Designing a nanobody against a GIY-YIG domain-containing protein

The target is a GIY-YIG domain-containing protein: MTDKQKRKAALADYRERKVEQGIFALRCRTDDGVWVGRAQDLSKVSNRLFFTLRQDAHPHPRLQAAWNTHGAGSITFEVLEVLDPEELGLGLEREMKGRHADWVERLGAIRI

The starting nanobody, numbered sequentially along its chain: QWQLVESGGGLVQAGGSLRLSCTASGFTSPILTMAWYRQTAGNEREWVAFITLLGLTGYAKSVKGRFTISRDNAKNTVYLQMNSLKPEDTAVYYCATGPSDRRSGGKLHWGQGTPVTVSS

Modelled complex:
């Protein structure tokens, strides 16, 4: 594989790993608890959350308590919305905060 | 080319029921959240309900308890069961999906709408 082909493959891999920002939800299936957060890297946030929950070290005590009480299999993660930095430009952070709050209200969720 | 197609609208007497459907096709990524909006003449579109991929739902206060949203992920279809209809529910109902993958960029995608008329 030539150096040009190696760089082209690396750029394609880099583009495939493009960071997605947006709003996510965690749900406890056994007690119907719902937590809504926002993330600058949706592809990694669930792993970080579940890692801290496994270590009994998550900063949100109600979420940690739900994990401890009902077990790891009871907590699900889903992406609610993805925001495009190019479309939103300088307004991205304001839009993220606004959509985060809207989702919290509409779902009756706990903000995280 | 993606498409959202609503159906099930019509004329119904107050107290009656209708079931709206919206089928999504041609999307290249999974459809995460699907929603219903409605619009009366001269007004902005009003949010009615949403359902997420994993089944979380929310309702506007004006319809909670009367309307039920559901989805069939195998058919890419969302439903709005409307019971105890009131003349105030008269509107064009739009199916919408939020930008739930990185290629959609935060824009809502809209169907063409299905009109609902509730007579007194």
């Amino acid at each position: 594989m030539t150096d040009k082909q190696k760089r082209k493959a690396a750029l394609a891999d880099y583009r495939e790993r493009k960071v997605e920002q947006g709003i996510f939800a965690l749900r406890c299936r056994t007690d119907d608890g719902v937590w809504v957060g926002r993330a600058q890297d949706l592809s990694k946030v669930s792993n970080r959350l579940f890692f801290t929950l496994r270590q009994d070290a998550h900063p949100h005590p109600r979420l940690q308590a739900a994990w401890n009480t009902h077990g790891a299999g009871s907590i699900t993660f889903e992406v609610l919305e993805v925001l495009d930095p190019e479309e939103l430009g300088l307004g991205l952070e304001r839009e993220m905060k606004g959509r985060h709050a809207d989702w919290v209200e509409r779902l009756g969720a706990i903000r995280i | 080319q993606w498409q959202l197609v609503e159906s099930g609208g019509g004329l119904v007497q107050a107290g009656g029921s209708l079931r709206l459907s919206c089928t999504a096709s041609g999307f290249t990524s999974p459809i995460l959240t699907m929603a219903w909006y409605r619009q009366t003449a001269g007004n902005e579109r009003e949010w009615v309900a949403f359902i997420t991929l994993l089944g979380l739902t929310g309702y506007a206060k004006s319809v909670k308890g009367r309307f039920t949203i559901s989805r069939d992920n195998a058919k890419n279809t969302v439903y709005l069961q409307m019971n105890s209809l009131k003349p105030e529910d008269t509107a064009v109902y739009y199916c919408a999906t939020g930008p739930s993958d990185r290629r959609s960029g935060g824009k809502l995608h809209w169907g063409q709408g299905t009109p609902v008329t509730v007579s007194s």

All structures and binding outcomes here come from computed models, not measurements.

What do the binder mutations G58Y and P99F do? G58 in CDR2 grazes target R106, and P99 in CDR3 shares a backbone hydrogen bond with target V82. The variant is predicted to bind much more weakly, so the starting design remains the incumbent, the best so far and the basis of the next variant. No reliable pose emerges. Either ring may crowd the interface.

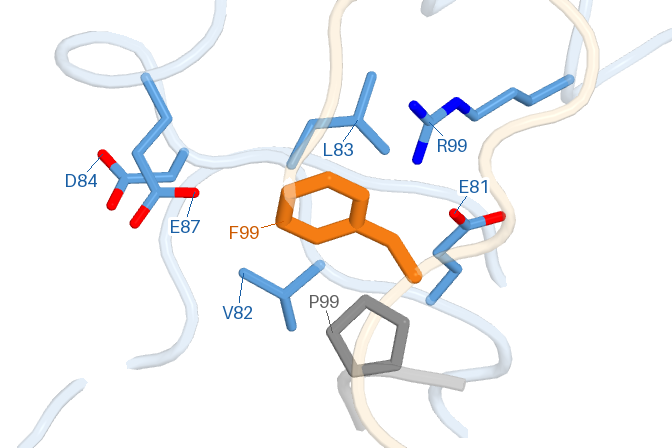
P99F near target V82, D84 and E87, with the old side chain gray, the new one orange and target residues blue. Only one of the repeated predictions is pictured each time, with dashes for its possible hydrogen bonds; a bond that most other predictions lack is treated as absent in the text.

How does L53K fare? This CDR2 leucine only brushes target E78. The variant is predicted to bind far more weakly and cannot be placed with confidence. Lysine might seem a natural partner for glutamate, and the leucine's faint contact does not explain the loss.

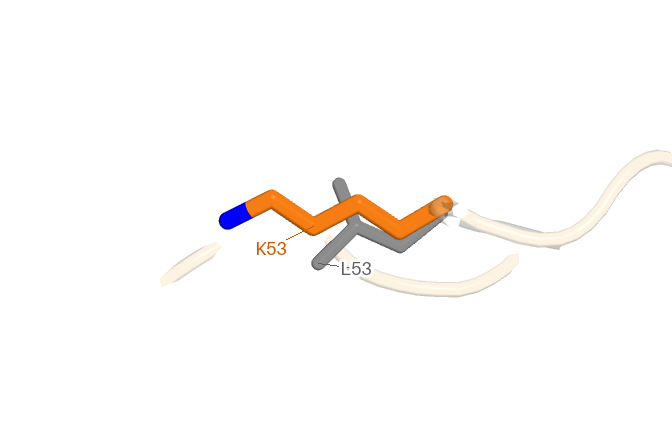
L53K, overlaid on the earlier pose, with no target residue close enough to draw.

What about T52H, P99V and K107H together? T52 in CDR2 hydrogen-bonds to target E78 and rests on L80. In CDR3, P99 bonds to the backbone of target V82, and K107 lies against target E87. This combination is predicted to bind much more weakly, and its pose is uncertain. Histidine may not fit the threonine's space, though any of the three could be responsible.

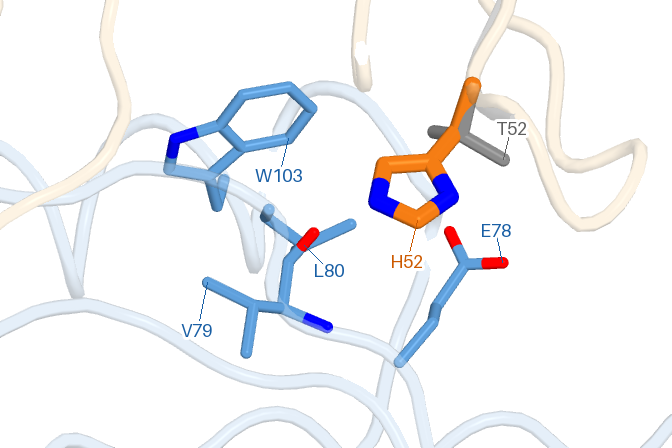
T52H, overlaid on the earlier pose, beside target E78, L80 and W103.

What happens with L54V and G55R in CDR2? L54 rests against target E78 and hydrogen-bonds through its backbone to target R27, which G55 skims. Predicted binding is much weaker, with no dependable pose. The new arginine may repel target R27, or the loop may need glycine's flexibility.

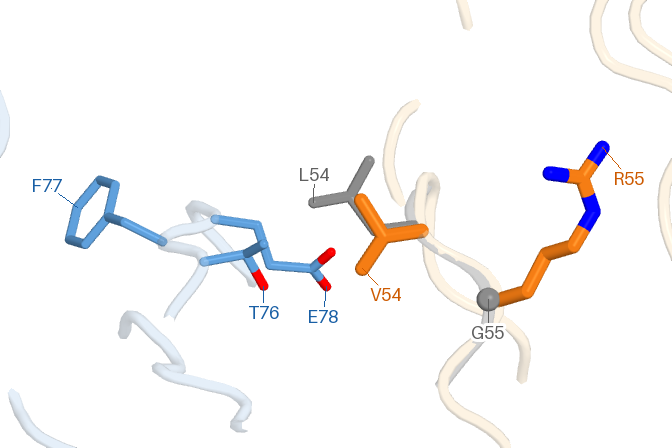
L54V and G55R, overlaid on the earlier pose, near target T76, F77 and E78.

What does L56T do? This CDR2 leucine nestles against target R27, V34 and L107. The variant is predicted to bind more weakly, and the starting design stays. Its placement is unclear, but a shorter, more polar threonine probably covers this largely hydrophobic patch less well.

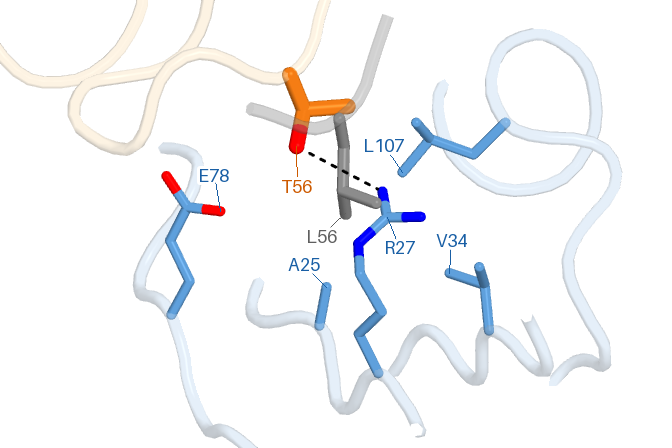
L56T with target R27, V34 and L107.

How do L54F and G98Q compare with the incumbent? L54 contacts target R27 and E78, while G98 in CDR3 has no lasting partner. The pair is predicted to bind more tightly and becomes the incumbent. F54 keeps the leucine's contacts and adds a backbone hydrogen bond to target E78. Q98 lies against target E81 and hydrogen-bonds to the backbone of V82, as binder G106 now does too. The added bonds plausibly anchor both loops to the same target strand, though neither mutation can be credited alone.

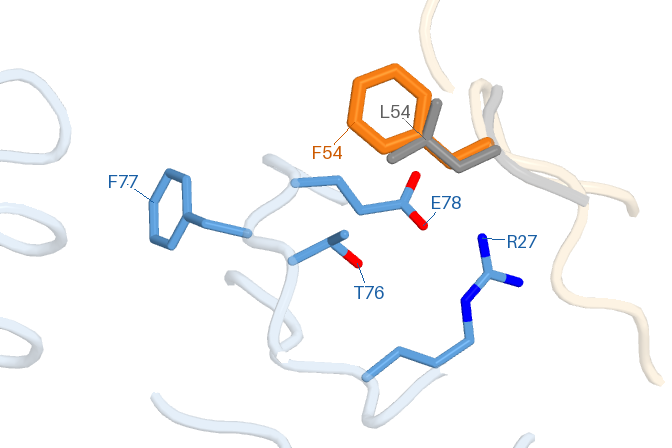
L54F with target R27, F77 and E78.

What follows from P30D and Q98T? P30 in CDR1 makes no steady contact, and Q98 engages target E81 and V82. The variant is predicted to bind about as tightly, so the incumbent stands. D30 finds no partner, T98 merely grazes target L80, and binder G106 loses its bond to target V82. Binder L32 gains contact with target L80, which may compensate. The glutamine appears to be replaceable.

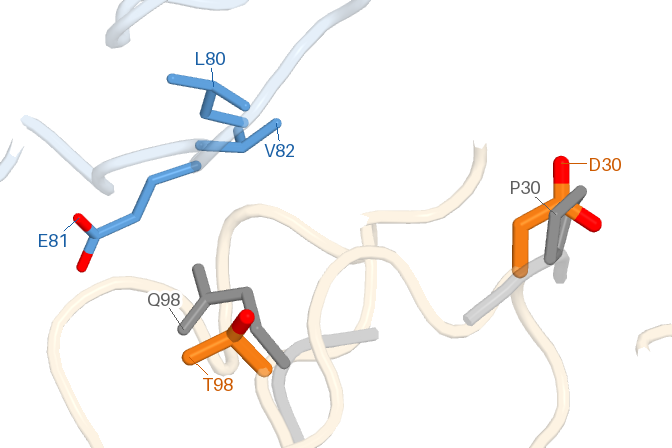
Q98T and P30D, shown with target L80, E81 and V82.

What of T52I, L56I and G105M? T52 bonds to target E78, L56 covers target R27, V34 and L107, and G105 in CDR3 skims target V82, L83, D84 and E87. This variant is predicted to bind far more weakly and has no trustworthy pose. Isoleucine lacks threonine's hydrogen-bonding hydroxyl and branches differently from leucine, while methionine adds bulk. Any of these could spoil the fit.

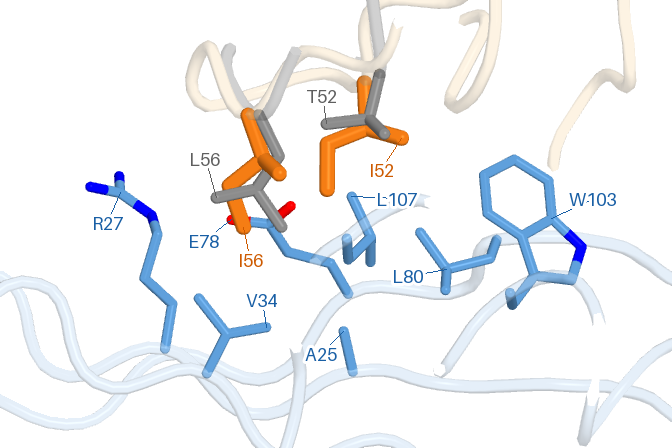
L56I and T52I among target R27, V34, E78, L80 and L107.

How does the binder respond to T52H, L56D and G106E? T52 meets target E78 and L80, L56 sits by target V34 and L107, and the backbone of G106 in CDR3 bonds to target V82 and R99. Much weaker binding is predicted, with the pose unresolved. A charge on the hydrophobic patch is one likely cost, though the other mutations may contribute.

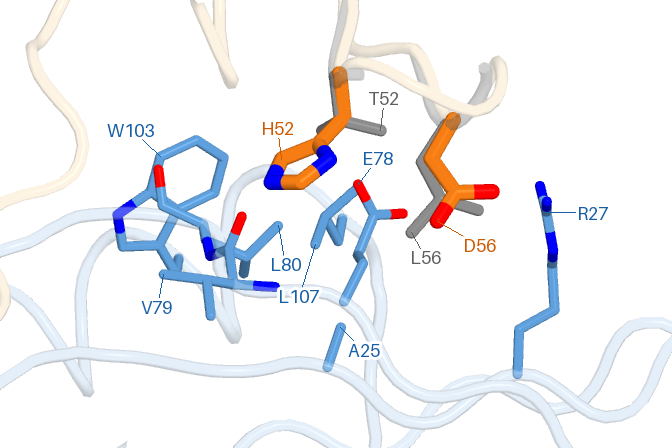
L56D and T52H, overlaid on the earlier pose, near target R27, E78, L80 and L107.

What does G58A change? G58 makes only glancing contact with target R106. The variant is predicted to bind more tightly, and A58 joins F54 and Q98 in the incumbent. The alanine now packs against target R106. Its methyl group probably fills a small gap beside the arginine and may also steady the backbone.

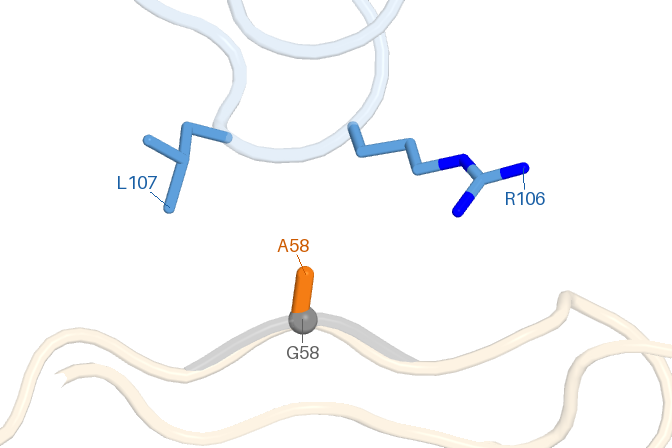
G58A beside target R106 and L107.

Where do F50R and G106T lead? F50 in CDR2 presses against target W103, R106 and L107, and G106 shares a backbone hydrogen bond with target V82. The pair is predicted to bind much more weakly, without a credible pose. Arginine likely forfeits aromatic packing and brings a positive charge near target R106, while threonine may strain CDR3.

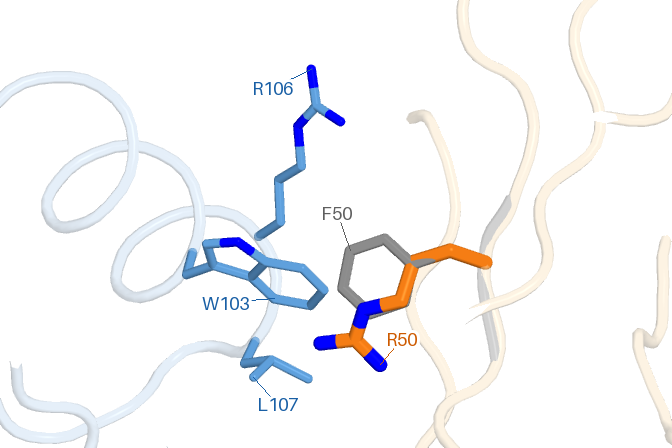
F50R, overlaid on the earlier pose, facing target W103, R106 and L107.

What comes of T33Y, T57E and S104Y? T33 in CDR1 hydrogen-bonds to the backbone of target L80 and touches W103. T57 in CDR2 brushes target L107, and S104 in CDR3 has no regular partner. Predicted to bind more tightly, this variant carries all three mutations into the incumbent. Y33 gives up the hydrogen bond but lies against target E81 and W103, and binder L32 gains contact with target L80. E57 still only brushes the target, and Y104 stays free. Broader packing by Y33 is a plausible cause, although no variant isolates it.

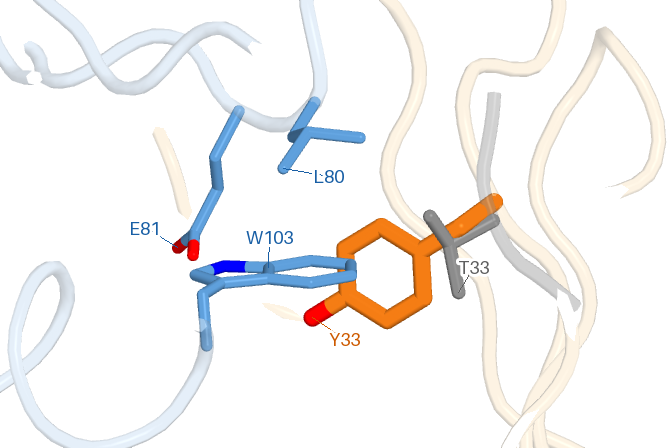
T33Y with target L80, E81 and W103.

How does L56E fare alone? L56 still rests on target R27, V34 and L107. The variant is predicted to bind far more weakly and cannot be reliably positioned. Glutamate could in principle pair with target R27, but this result and L56T both suggest that nonpolar packing matters more here.

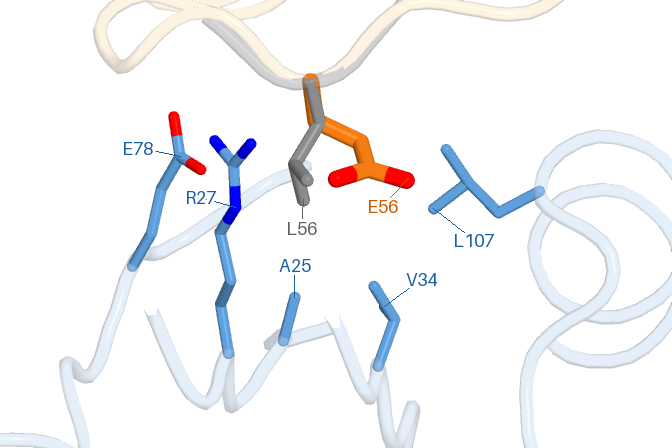
L56E, overlaid on the earlier pose, near target R27, V34 and L107.

What is the effect of S100K and G105V in CDR3? S100 lightly touches target V82, and G105 skims target D84 and E87. The design is predicted to bind much more weakly. K100 has no steady partner, while V105 settles against target V82, L83 and D84. Binder G106 regains its backbone bond with target V82. Binder R102 gains a bond to the backbone of target K18 but loses its salt bridge with D84. Valine may displace that bridge, at a cost the new contacts do not repay.

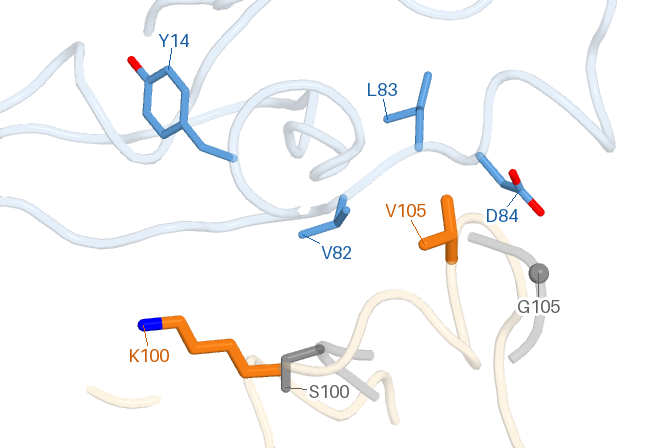
G105V and S100K, shown with target V82, L83 and D84.

What about F50E with D101E? F50 covers target W103, R106 and L107, whereas D101 in CDR3 has no stable contact. Far weaker binding is predicted, and the pose is uncertain. Variants with either charge at position 50 have now fared poorly, which points to loss of the ring, though each carried a second mutation.

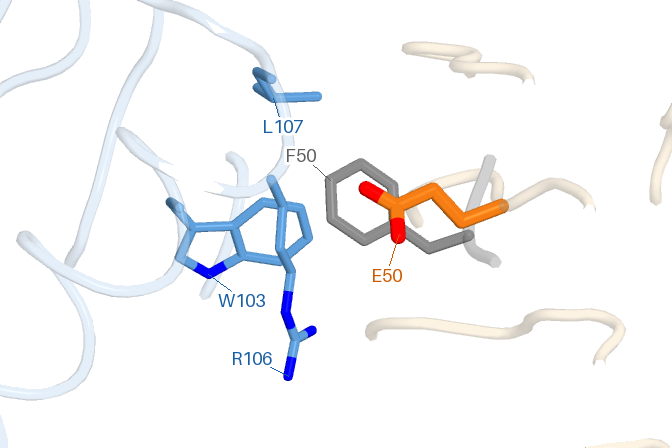
F50E with target W103, R106 and L107.

How do T52R, L56T and G106D behave together? T52 bonds to target E78 and touches L80 and W103, L56 lies on target R27, V34 and L107, and the G106 backbone bonds to target R99. The variant is predicted to bind much more weakly, with no clear pose. L56T was already unfavorable alone, and arginine may be too long for position 52 despite the nearby glutamate.

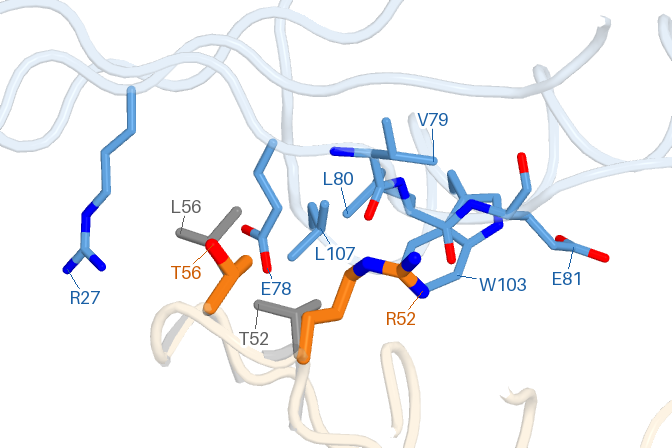
T52R and L56T, overlaid on the earlier pose, near target R27, E78, W103 and L107.

What does L32I do? This CDR1 leucine spans target V79, L80 and E81. The variant is predicted to bind far more weakly, leaving the incumbent in place. I32 retains only the contact with target V79. Moving the branch closer to the backbone seems to shorten the side chain's reach along the strand.

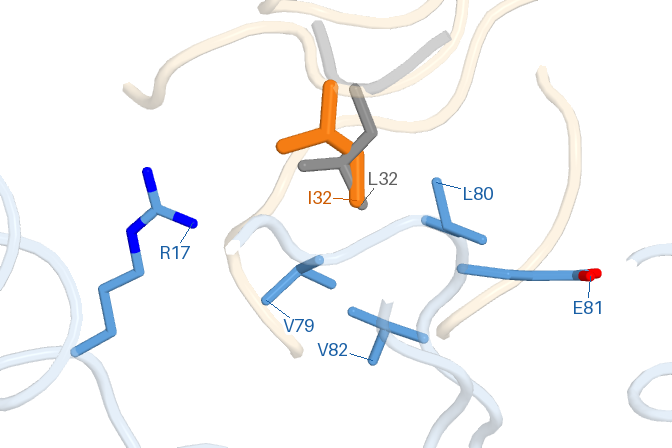
L32I beside target V79, L80 and E81.

The best design overall carries T33Y, L54F, T57E, G58A, G98Q and S104Y, and is predicted, with a confident pose, to bind much more tightly than the start: QWQLVESGGGLVQAGGSLRLSCTASGFTSPILYMAWYRQTAGNEREWVAFITLFGLEAYAKSVKGRFTISRDNAKNTVYLQMNSLKPEDTAVYYCATQPSDRRYGGKLHWGQGTPVTVSS

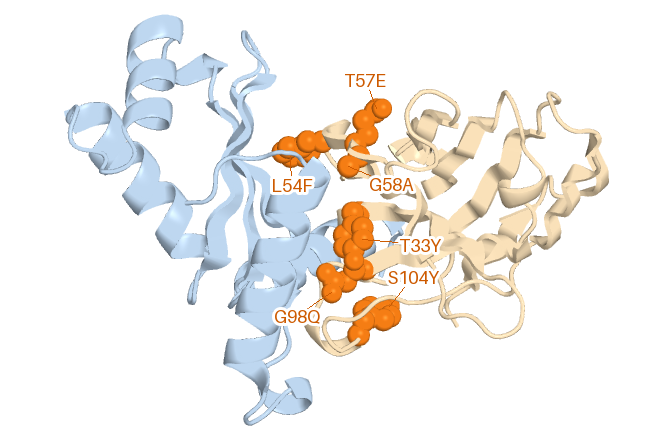
The final complex, with the target pale blue, the binder pale orange and side chains that differ from the start as orange spheres.

The predictions favor a binder that covers both the target strand around E78 to V82 and the helix bearing W103, R106 and L107. On the helix side, they favor an aromatic ring at binder position 50, leucine at 56 and a small alanine at 58, with framework W47 also resting on target R106. Along the strand, they favor leucine at 32 and a compact, hydrogen-bonding threonine at 52. Aromatic Y33 and F54 and polar Q98 also line the strand, though each arrived with other mutations and Q98 seems replaceable.

In CDR3, the models favor keeping P99, the glycines at 105 and 106, and the salt bridge from R102 to target D84, although these positions were never tested singly. They argue against polar or charged residues at 56, lysine at 53 and isoleucine at 32, and probably against charge at 50 or bulk at 52. A nearby opposite charge on the target is not reason enough to give up a nonpolar side chain that fits.